# Designing a minibinder against a DUF2267 protein

The target is a DUF2267 domain-containing protein from Streptomyces.

Target sequence: MTFEQLLEKVRYEGAYPARAQAEEVVHAVLAAFGRQLTGDEHVELTARLPQEAAVSFTTEIPAIEPLTGWGFVKDLASHTGGTAATTRWDTGTVLRVVAQLAGEELISRSIVQLPWLRTAVRPR

Starting binder sequence: SEEEIEDFLDFIEGIFRGIIEELKKIKEKLLRKSGSERKKEEIEAIHQQLTVAVRQAAIEVVDELDEALFELLEELEEQ

Predicted starting complex, target first:
């Protein structure tokens, strides 16, 4: 999947009015997610992402302690200046698309690390 | 618990995401029936207006529920 194809999926699934807004959301969520996912799962997801997304996902070193789902939303909102509700929507949109790229096996292992992922990426 | 609240909020968002998906299907049907590029542009514009409105409604509902439910949970845990 190309980065343009990823942005189009995010734009449609998140109902963003413009590609530029979807792109900002993708980069913000992936940077925050890259601070949370560790180990082999981090490496494997990096290899499955298009280059532009992988750069954002690998921008920072993972944090020492994993966040809760609420903690993740608060942390991301503090970096973007968004509201909790908007940030929750953005997080779910991007991570649901990323889960499709990752595949079931990698996502299942990632949920062991970050249990809140189970509901955040749940199919409709 | 906090986990139960998160599950509920994710469920509510899922309903709105389902509406967005159905609006996409309706748009695709209308585009296949359209005979002109002007009509196709109108269909795309209306679809975008509707899906943006659905996203905004989802955010507003979740915002109200998020604040109310976590405040209630906090009060119960203080007892």
């Amino acid at each position: 999947m190309t980065f343009e194809q990823l942005l189009e999926k995010v734009r449609y699934e998140g109902a963003y009015p413009a590609r530029a807004q979807a792109e900002e959301v993708v980069h913000a969520v992936l940077a925050a997610f890259g601070r949370q996912l560790t180990g082999d799962e981090h490496v494997e997801l990096t290899a499955r992402l298009p280059q532009e997304a992988a750069v954002s996902f690998t921008t920072e070193i993972p944090a020492i302690e994993p966040l809760t789902g609420w903690g993740f939303v608060k942390d991301l909102a503090s970096h973007t200046g968004g509201t909790a509700a908007t940030t929750r929507w953005d997080t779910g949109t991007v991570l649901r698309v990323v889960a499709q790229l990752a595949g079931e096996e990698l996502i299942s292992r990632s949920i062991v690390q970050l249990p809140w992922l189970r509901t955040a990426v749940r199919p409709r | 618990s906090e986990e139960e609240i998160e599950d509920f909020l994710d469920f509510i968002e899922g309903i709105f995401r389902g509406i967005i998906e159905e609006l996409k299907k309706i748009k695709e049907k209308l585009l296949r029936k359209s005979g002109s590029e002007r009509k196709k542009e109108e269909i795309e514009a209306i679809h975008q207006q509707l899906t943006v409105a659905v996203r905004q409604a989802a955010i507003e509902v979740v915002d109200e529920l998020d604040e109310a439910l976590f405040e209630l949970l906090e009060e119960l845990e203080e007892q």

All structures and binding effects described here are computed predictions, not experimental measurements.

## Trial 1: G to S at position 18

G18, in the binder's first helix, only grazes target R124. Serine is predicted to leave binding about the same, so the starting design remains the running best. S18 is just as marginal a contact, which probably explains why a small added side chain matters so little.

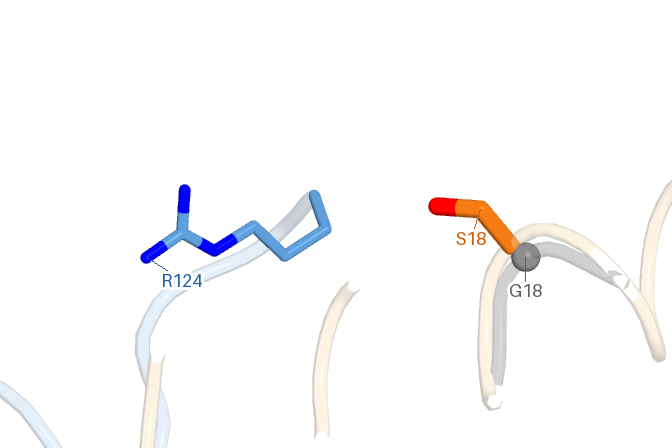
G to S at position 18 near target R124, with the old residue gray, the new one orange and the target blue. Throughout, dashed lines are the polar contacts of just the one model drawn; the text follows the consensus of the predictions, so the two can differ.

## Trial 2: F to R at position 16

Binder F16, in the first helix, rests against target W89. The calculation strongly disfavors arginine. No reliable bound arrangement emerges, so new contacts cannot be assigned. A flexible, charged side chain is plausibly a poor replacement for an aromatic ring beside tryptophan.

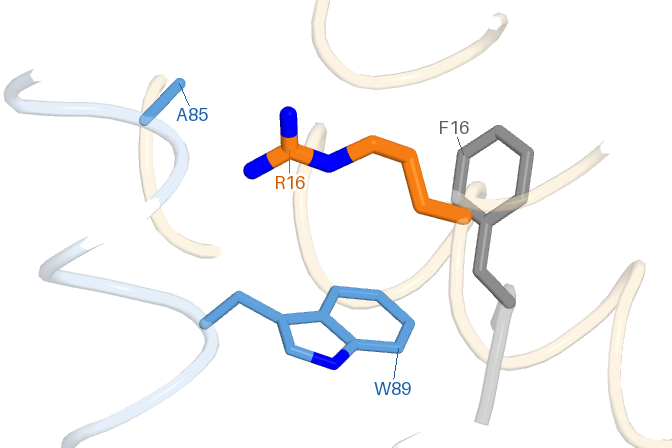
F to R at position 16, with target A85 and W89.

## Trial 3: R to P at position 17

Binder R17 lies against target W89, T93 and the like-charged R96, and hydrogen-bonds to T93 and the W89 backbone. Proline is predicted to weaken binding greatly, and the complex cannot be modelled with confidence. Proline cannot donate those hydrogen bonds and probably also distorts the first helix.

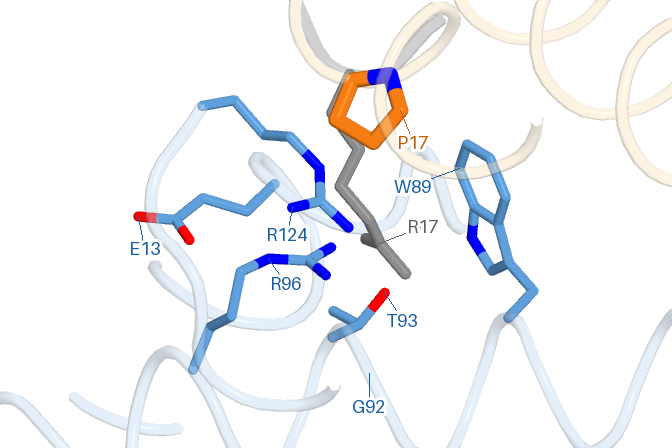
R to P at position 17, with target W89, T93 and R96.

## Trial 4: R to M at position 55

From the binder's second helix, R55 touches target A15, Y16 and W89. Methionine is disfavored by the calculation. It keeps A15 and W89 but loses Y16, and gains elsewhere, including a salt bridge from binder E13 to target R88, do not compensate. Arginine's longer reach and flat, charged tip may fit this site better.

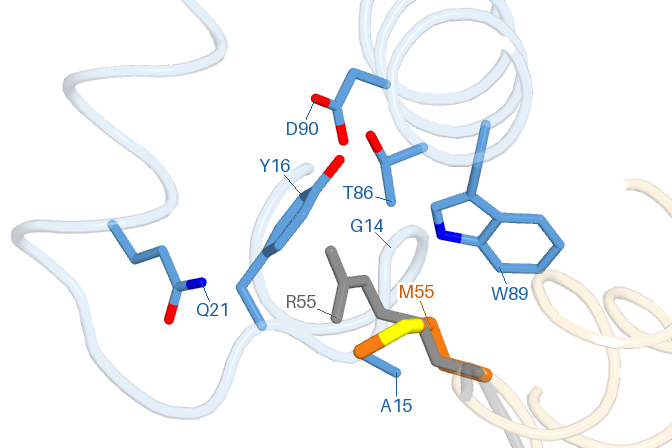
R to M at position 55, with target A15, Y16 and W89.

## Trial 5: R to E at position 17

Binder R17 hydrogen-bonds to target W89 and T93 while sitting near the positive R96. Reversing its charge is predicted to weaken binding. E17 forms salt bridges with target R96 and R124, but the arginine's hydrogen bonds disappear. Binder F16 also loses target W89, and binder D10 loses its hydrogen bond to target T119. The original network appears to be worth more than matching charges.

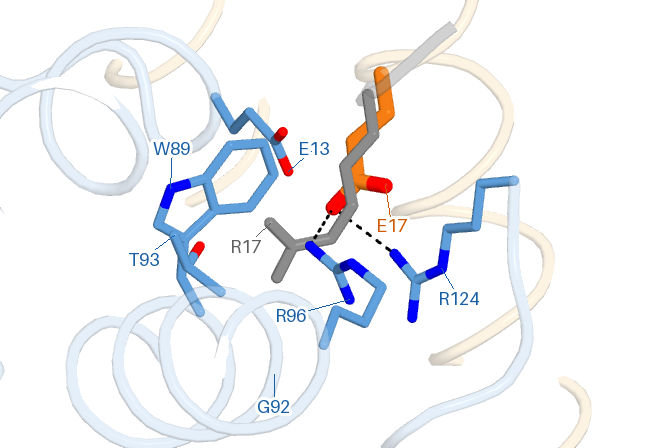
R to E at position 17, with target W89, T93, R96 and R124.

## Trial 6: E to K at position 21

Binder E21, further along the first helix, brushes target R124. With lysine, predicted binding is essentially unchanged, and the substitution is not kept. K21 meets R124 just as lightly, perhaps too lightly for charge to matter.

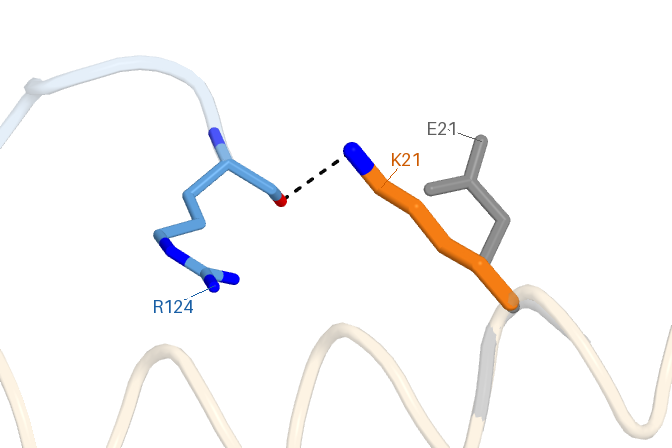
E to K at position 21, with target R124.

## Trial 7: E to N at position 21

The same glutamate at the fringe of target R124 now becomes an uncharged amide. The calculation shows no clear preference, leaving the starting design as the running best. N21 has no persistent target contact, although the backbone of binder G14 gains a hydrogen bond to R124. Position 21 seems to contribute little in this design.

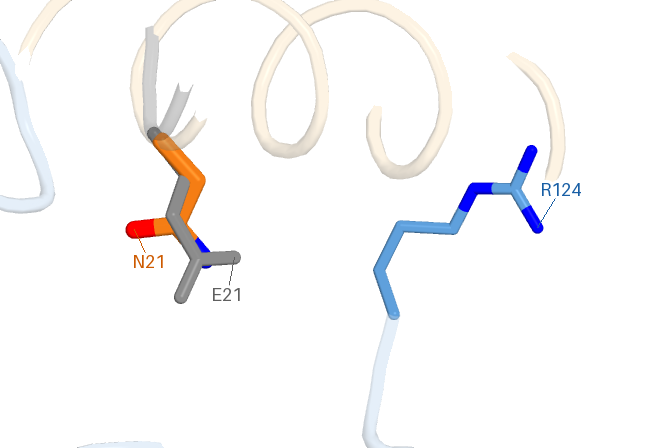
E to N at position 21, with target R124.

## Trial 8: L to E at position 9

Binder L9, in the first helix, leans against target R88. This substitution is predicted to weaken binding. E9 keeps the contact and forms a salt bridge with R88, but binder E6 loses its own bridge to that arginine while gaining contact with target G69. The design probably just trades one charge pair for another and gives up leucine's nonpolar surface.

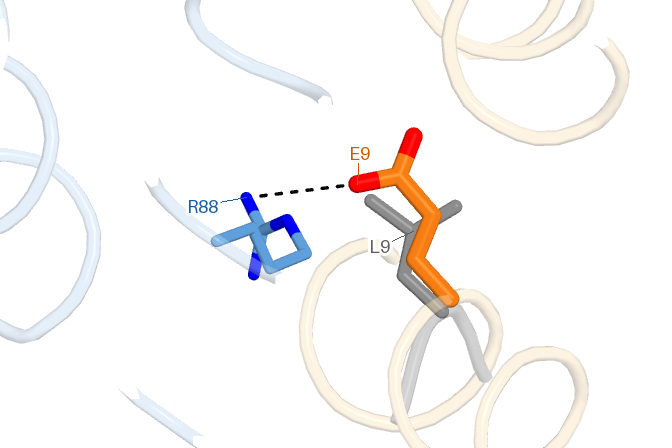
L to E at position 9, with target R88.

## Trial 9: K to H at position 24

Late in the first helix, binder K24 lies against target Y12. Histidine is predicted to strengthen binding, and this design becomes the running best. H24 preserves the contact and adds a hydrogen bond to the Y12 backbone. Binder K27 also settles against Y12, and binder E2 against target W70. The compact ring likely helps by offering both a flat surface and a well-placed polar atom.

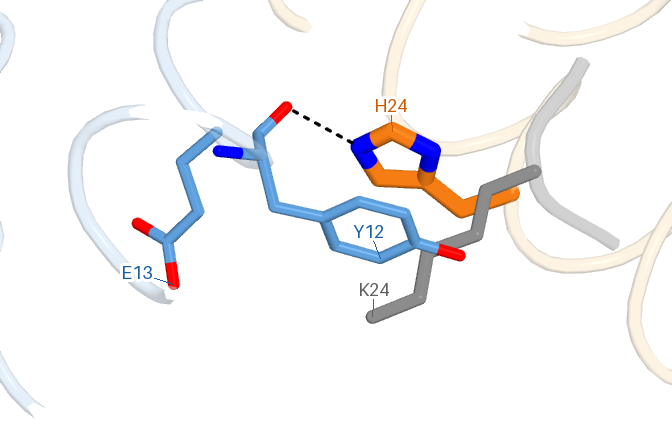
K to H at position 24, with target Y12 and E13.

## Trial 10: E to V at position 13

In the running best, binder E13 on the first helix touches target R88 and W89 and hydrogen-bonds to the W89 backbone. Valine is neither favored nor disfavored by the calculation and is not adopted. V13 touches the same residues without the hydrogen bond, while packing is lost between binder K27 and target Y12 and between binder I59 and target A85. A more nonpolar contact may roughly offset these losses.

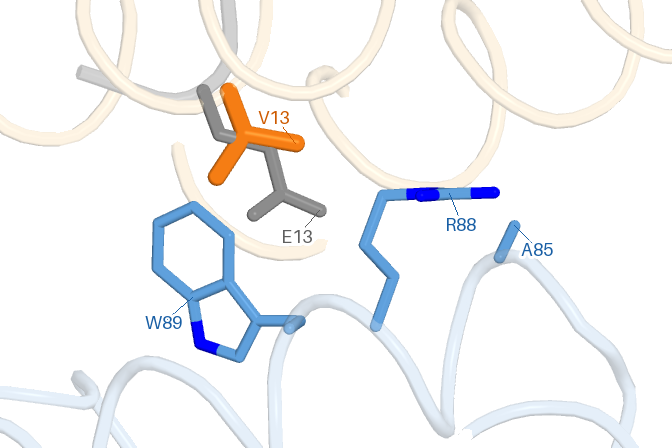
E to V at position 13, with target A85, R88 and W89.

## Trial 11: F to Y at position 11

Binder F11, in the first helix, scarcely reaches target R124. Adding a hydroxyl makes little difference to predicted binding, so the running best stands. Y11 has no lasting target contact, though the binder's G14 backbone gains a hydrogen bond to R124. This side chain probably lies outside the working interface.

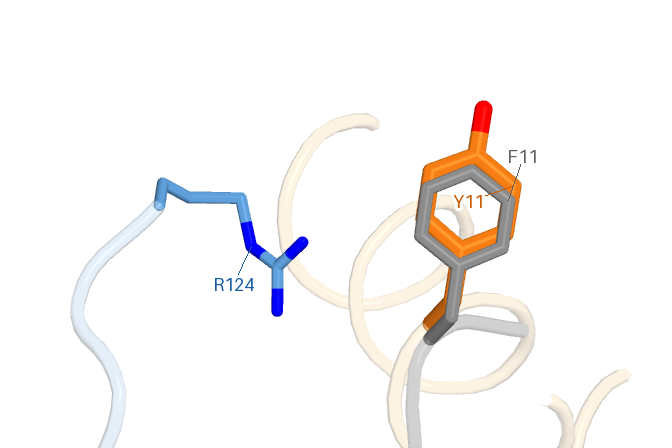
F to Y at position 11, with target R124.

## Trial 12: F to M at position 16

The ring of binder F16 meets target W89. The calculation disfavors methionine in its place. M16 still touches W89, while binder D10 loses its packing against target T119. Together with the arginine trial, this suggests that nonpolar character alone is not enough and that the rigid aromatic shape matters.

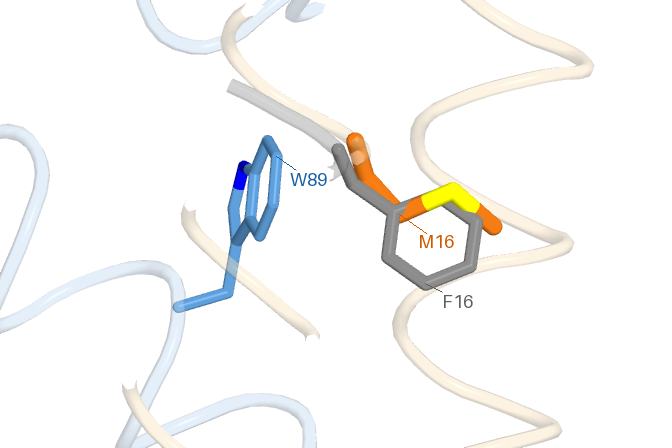
F to M at position 16, with target W89.

## Trial 13: E to W at position 13

Binder E13 sits against target R88 and W89, bonded to the latter's backbone. Tryptophan is predicted to weaken binding sharply. W13 touches both but lacks the hydrogen bond. Binder F16 loses target W89, binder E6 loses target W70, and binder D10 exchanges its hydrogen bond to target T119 for a salt bridge with target R122. The bulky ring seems to push neighbouring contacts out of place.

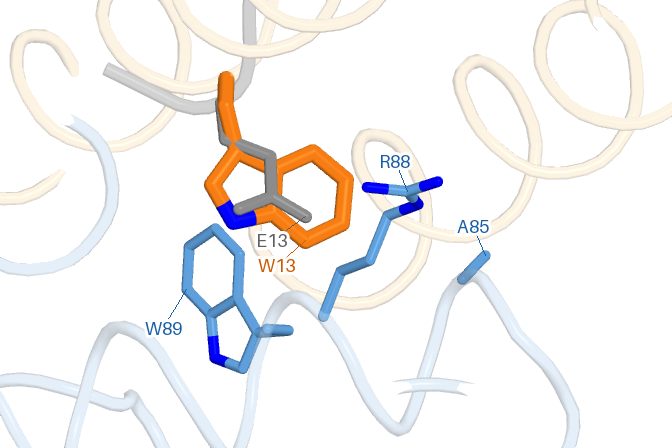
E to W at position 13, with target A85, R88 and W89.

## Trial 14: Q to I at position 48

Binder Q48, in the second helix, hydrogen-bonds to the backbone of target P17. Predicted binding holds about level with isoleucine, which is not carried forward. I48 cannot make that bond and only skims target R11 and P17, so the bond apparently contributes little.

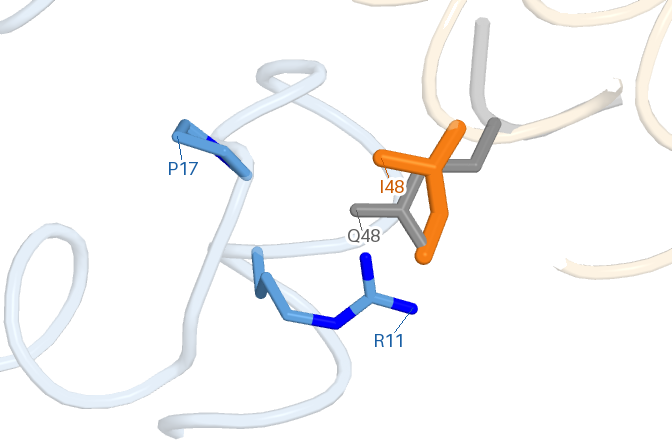
Q to I at position 48, with target R11 and P17.

## Trial 15: E to D at position 13

This substitution shortens binder E13, the neighbour of target R88 and W89, while keeping its charge. The calculation rates the designs about equally, and the running best is unchanged. D13 retains both neighbours but drops the hydrogen bond to the W89 backbone. As with valine, that bond looks dispensable.

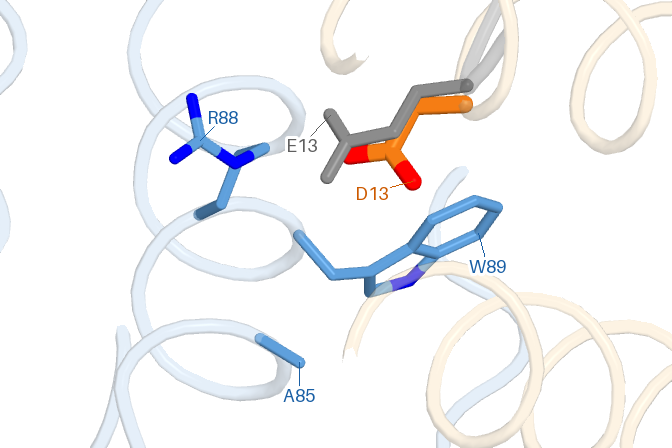
E to D at position 13, with target A85, R88 and W89.

## Trial 16: F to Y at position 70

Binder F70, late in the second helix, rests on target W70. Tyrosine has no clear effect on predicted binding and is not kept. Y70 makes only glancing contact with W70, suggesting that this aromatic pairing matters less than that of binder F16 with target W89.

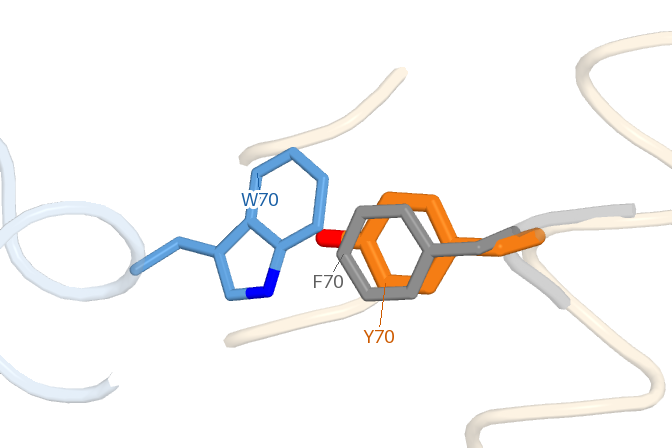
F to Y at position 70, with target W70.

## Trial 17: E to I at position 13

Binder E13, with its contacts to target R88 and W89 and its bond to the W89 backbone, is replaced by a branched, nonpolar residue. The calculation favors isoleucine, which joins H24 in the running best. I13 lies against R88 and W89 without the hydrogen bond, and binder I59 and D63 lose contact with target A85.

Valine, aspartate and tryptophan touch the same residues, so the contacts alone do not explain the gain. Isoleucine may offer more nonpolar surface than valine or the acids while avoiding tryptophan's bulk.

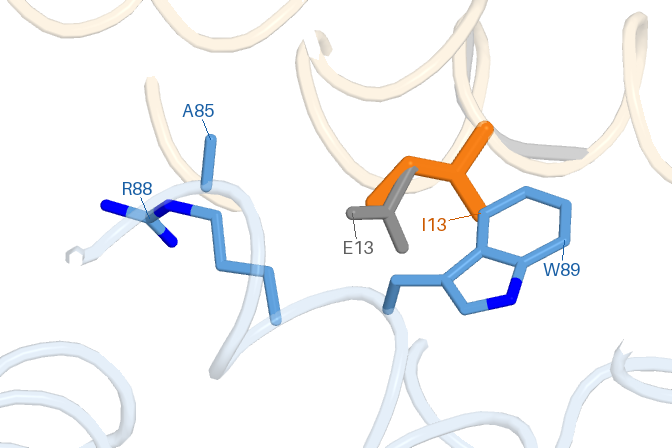
E to I at position 13, with target A85, R88 and W89.

## Trial 18: E to R at position 2

At the start of the first helix, binder E2 touches target W70. Arginine is predicted neither to strengthen nor to weaken binding, so the running best stays. R2 also touches W70, while binder F70 loses its contact there. This edge of the interface appears to accept either charge.

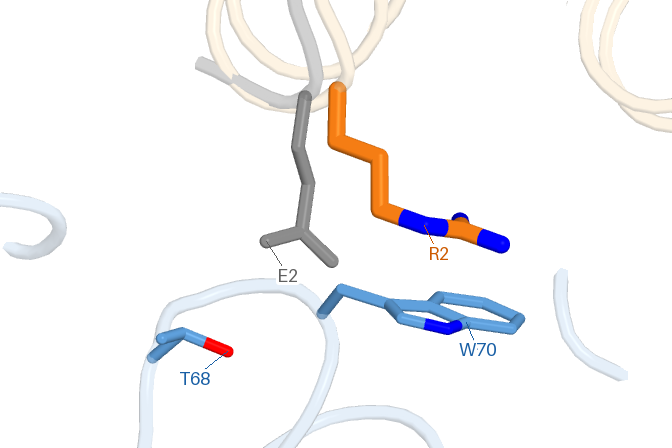
E to R at position 2, with target T68 and W70.

## Trial 19: D to E at position 66

In the running best, binder D66 on the second helix forms a salt bridge with target R88. The longer acid leaves computed binding much the same and is not adopted. E66 keeps the bridge and reaches target W70, binder D7 pairs with target R122, and binder I59 regains target A85. Why these additions bring no benefit is unclear from the contacts.

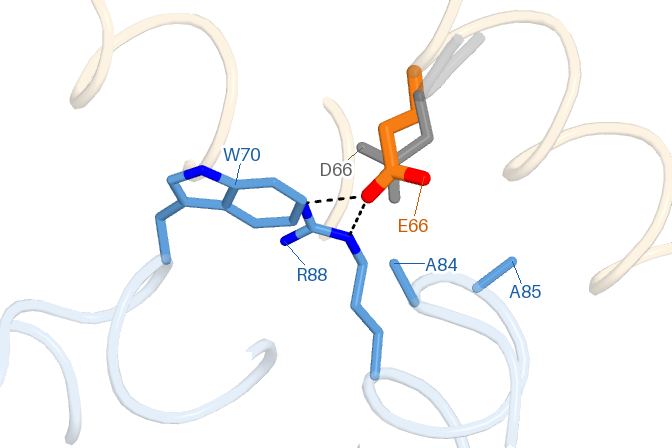
D to E at position 66, with target W70, A85 and R88.

## The final design

The overall best design carries K to H at position 24 and E to I at position 13. The calculation strongly favors it over the starting design, and its interface is predicted with confidence.

Final binder sequence: SEEEIEDFLDFIIGIFRGIIEELHKIKEKLLRKSGSERKKEEIEAIHQQLTVAVRQAAIEVVDELDEALFELLEELEEQ

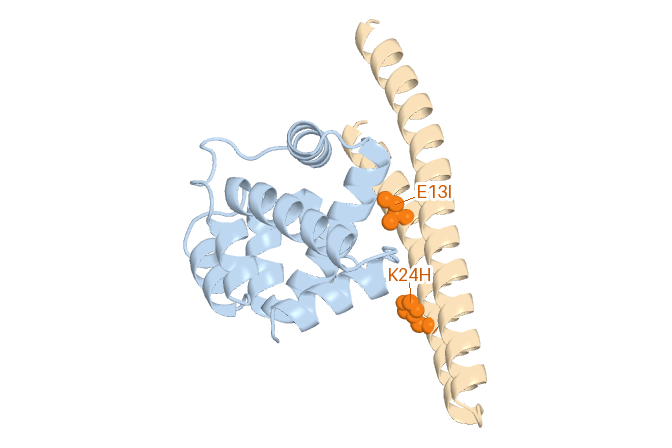
The final complex, with the target pale blue, the binder pale orange and the substituted side chains I13 and H24 as orange spheres.

## What this target wants from a binder

The predictions favor a binder that surrounds target W89 and covers the adjacent R88. On the first helix, that means an aromatic ring at position 16, a medium-sized nonpolar side chain such as isoleucine at 13, and leucine over glutamate at 9. Arginine is preferred at binder position 17, where it hydrogen-bonds to target T93 and the W89 backbone, and at 55, where it spans target A15, Y16 and W89. Near target Y12, the calculation favors histidine at binder position 24, combining ring contact with hydrogen bonding.

Binder positions 2, 11, 18, 21, 48, 66 and 70 tolerate the substitutions tried, without predicted gain. The predictions argue against proline at 17, tryptophan's bulk at 13, removing the ring at 16 and methionine at 55. They also disfavor acids at 9 and 17, whose new salt bridges come at the expense of existing interactions.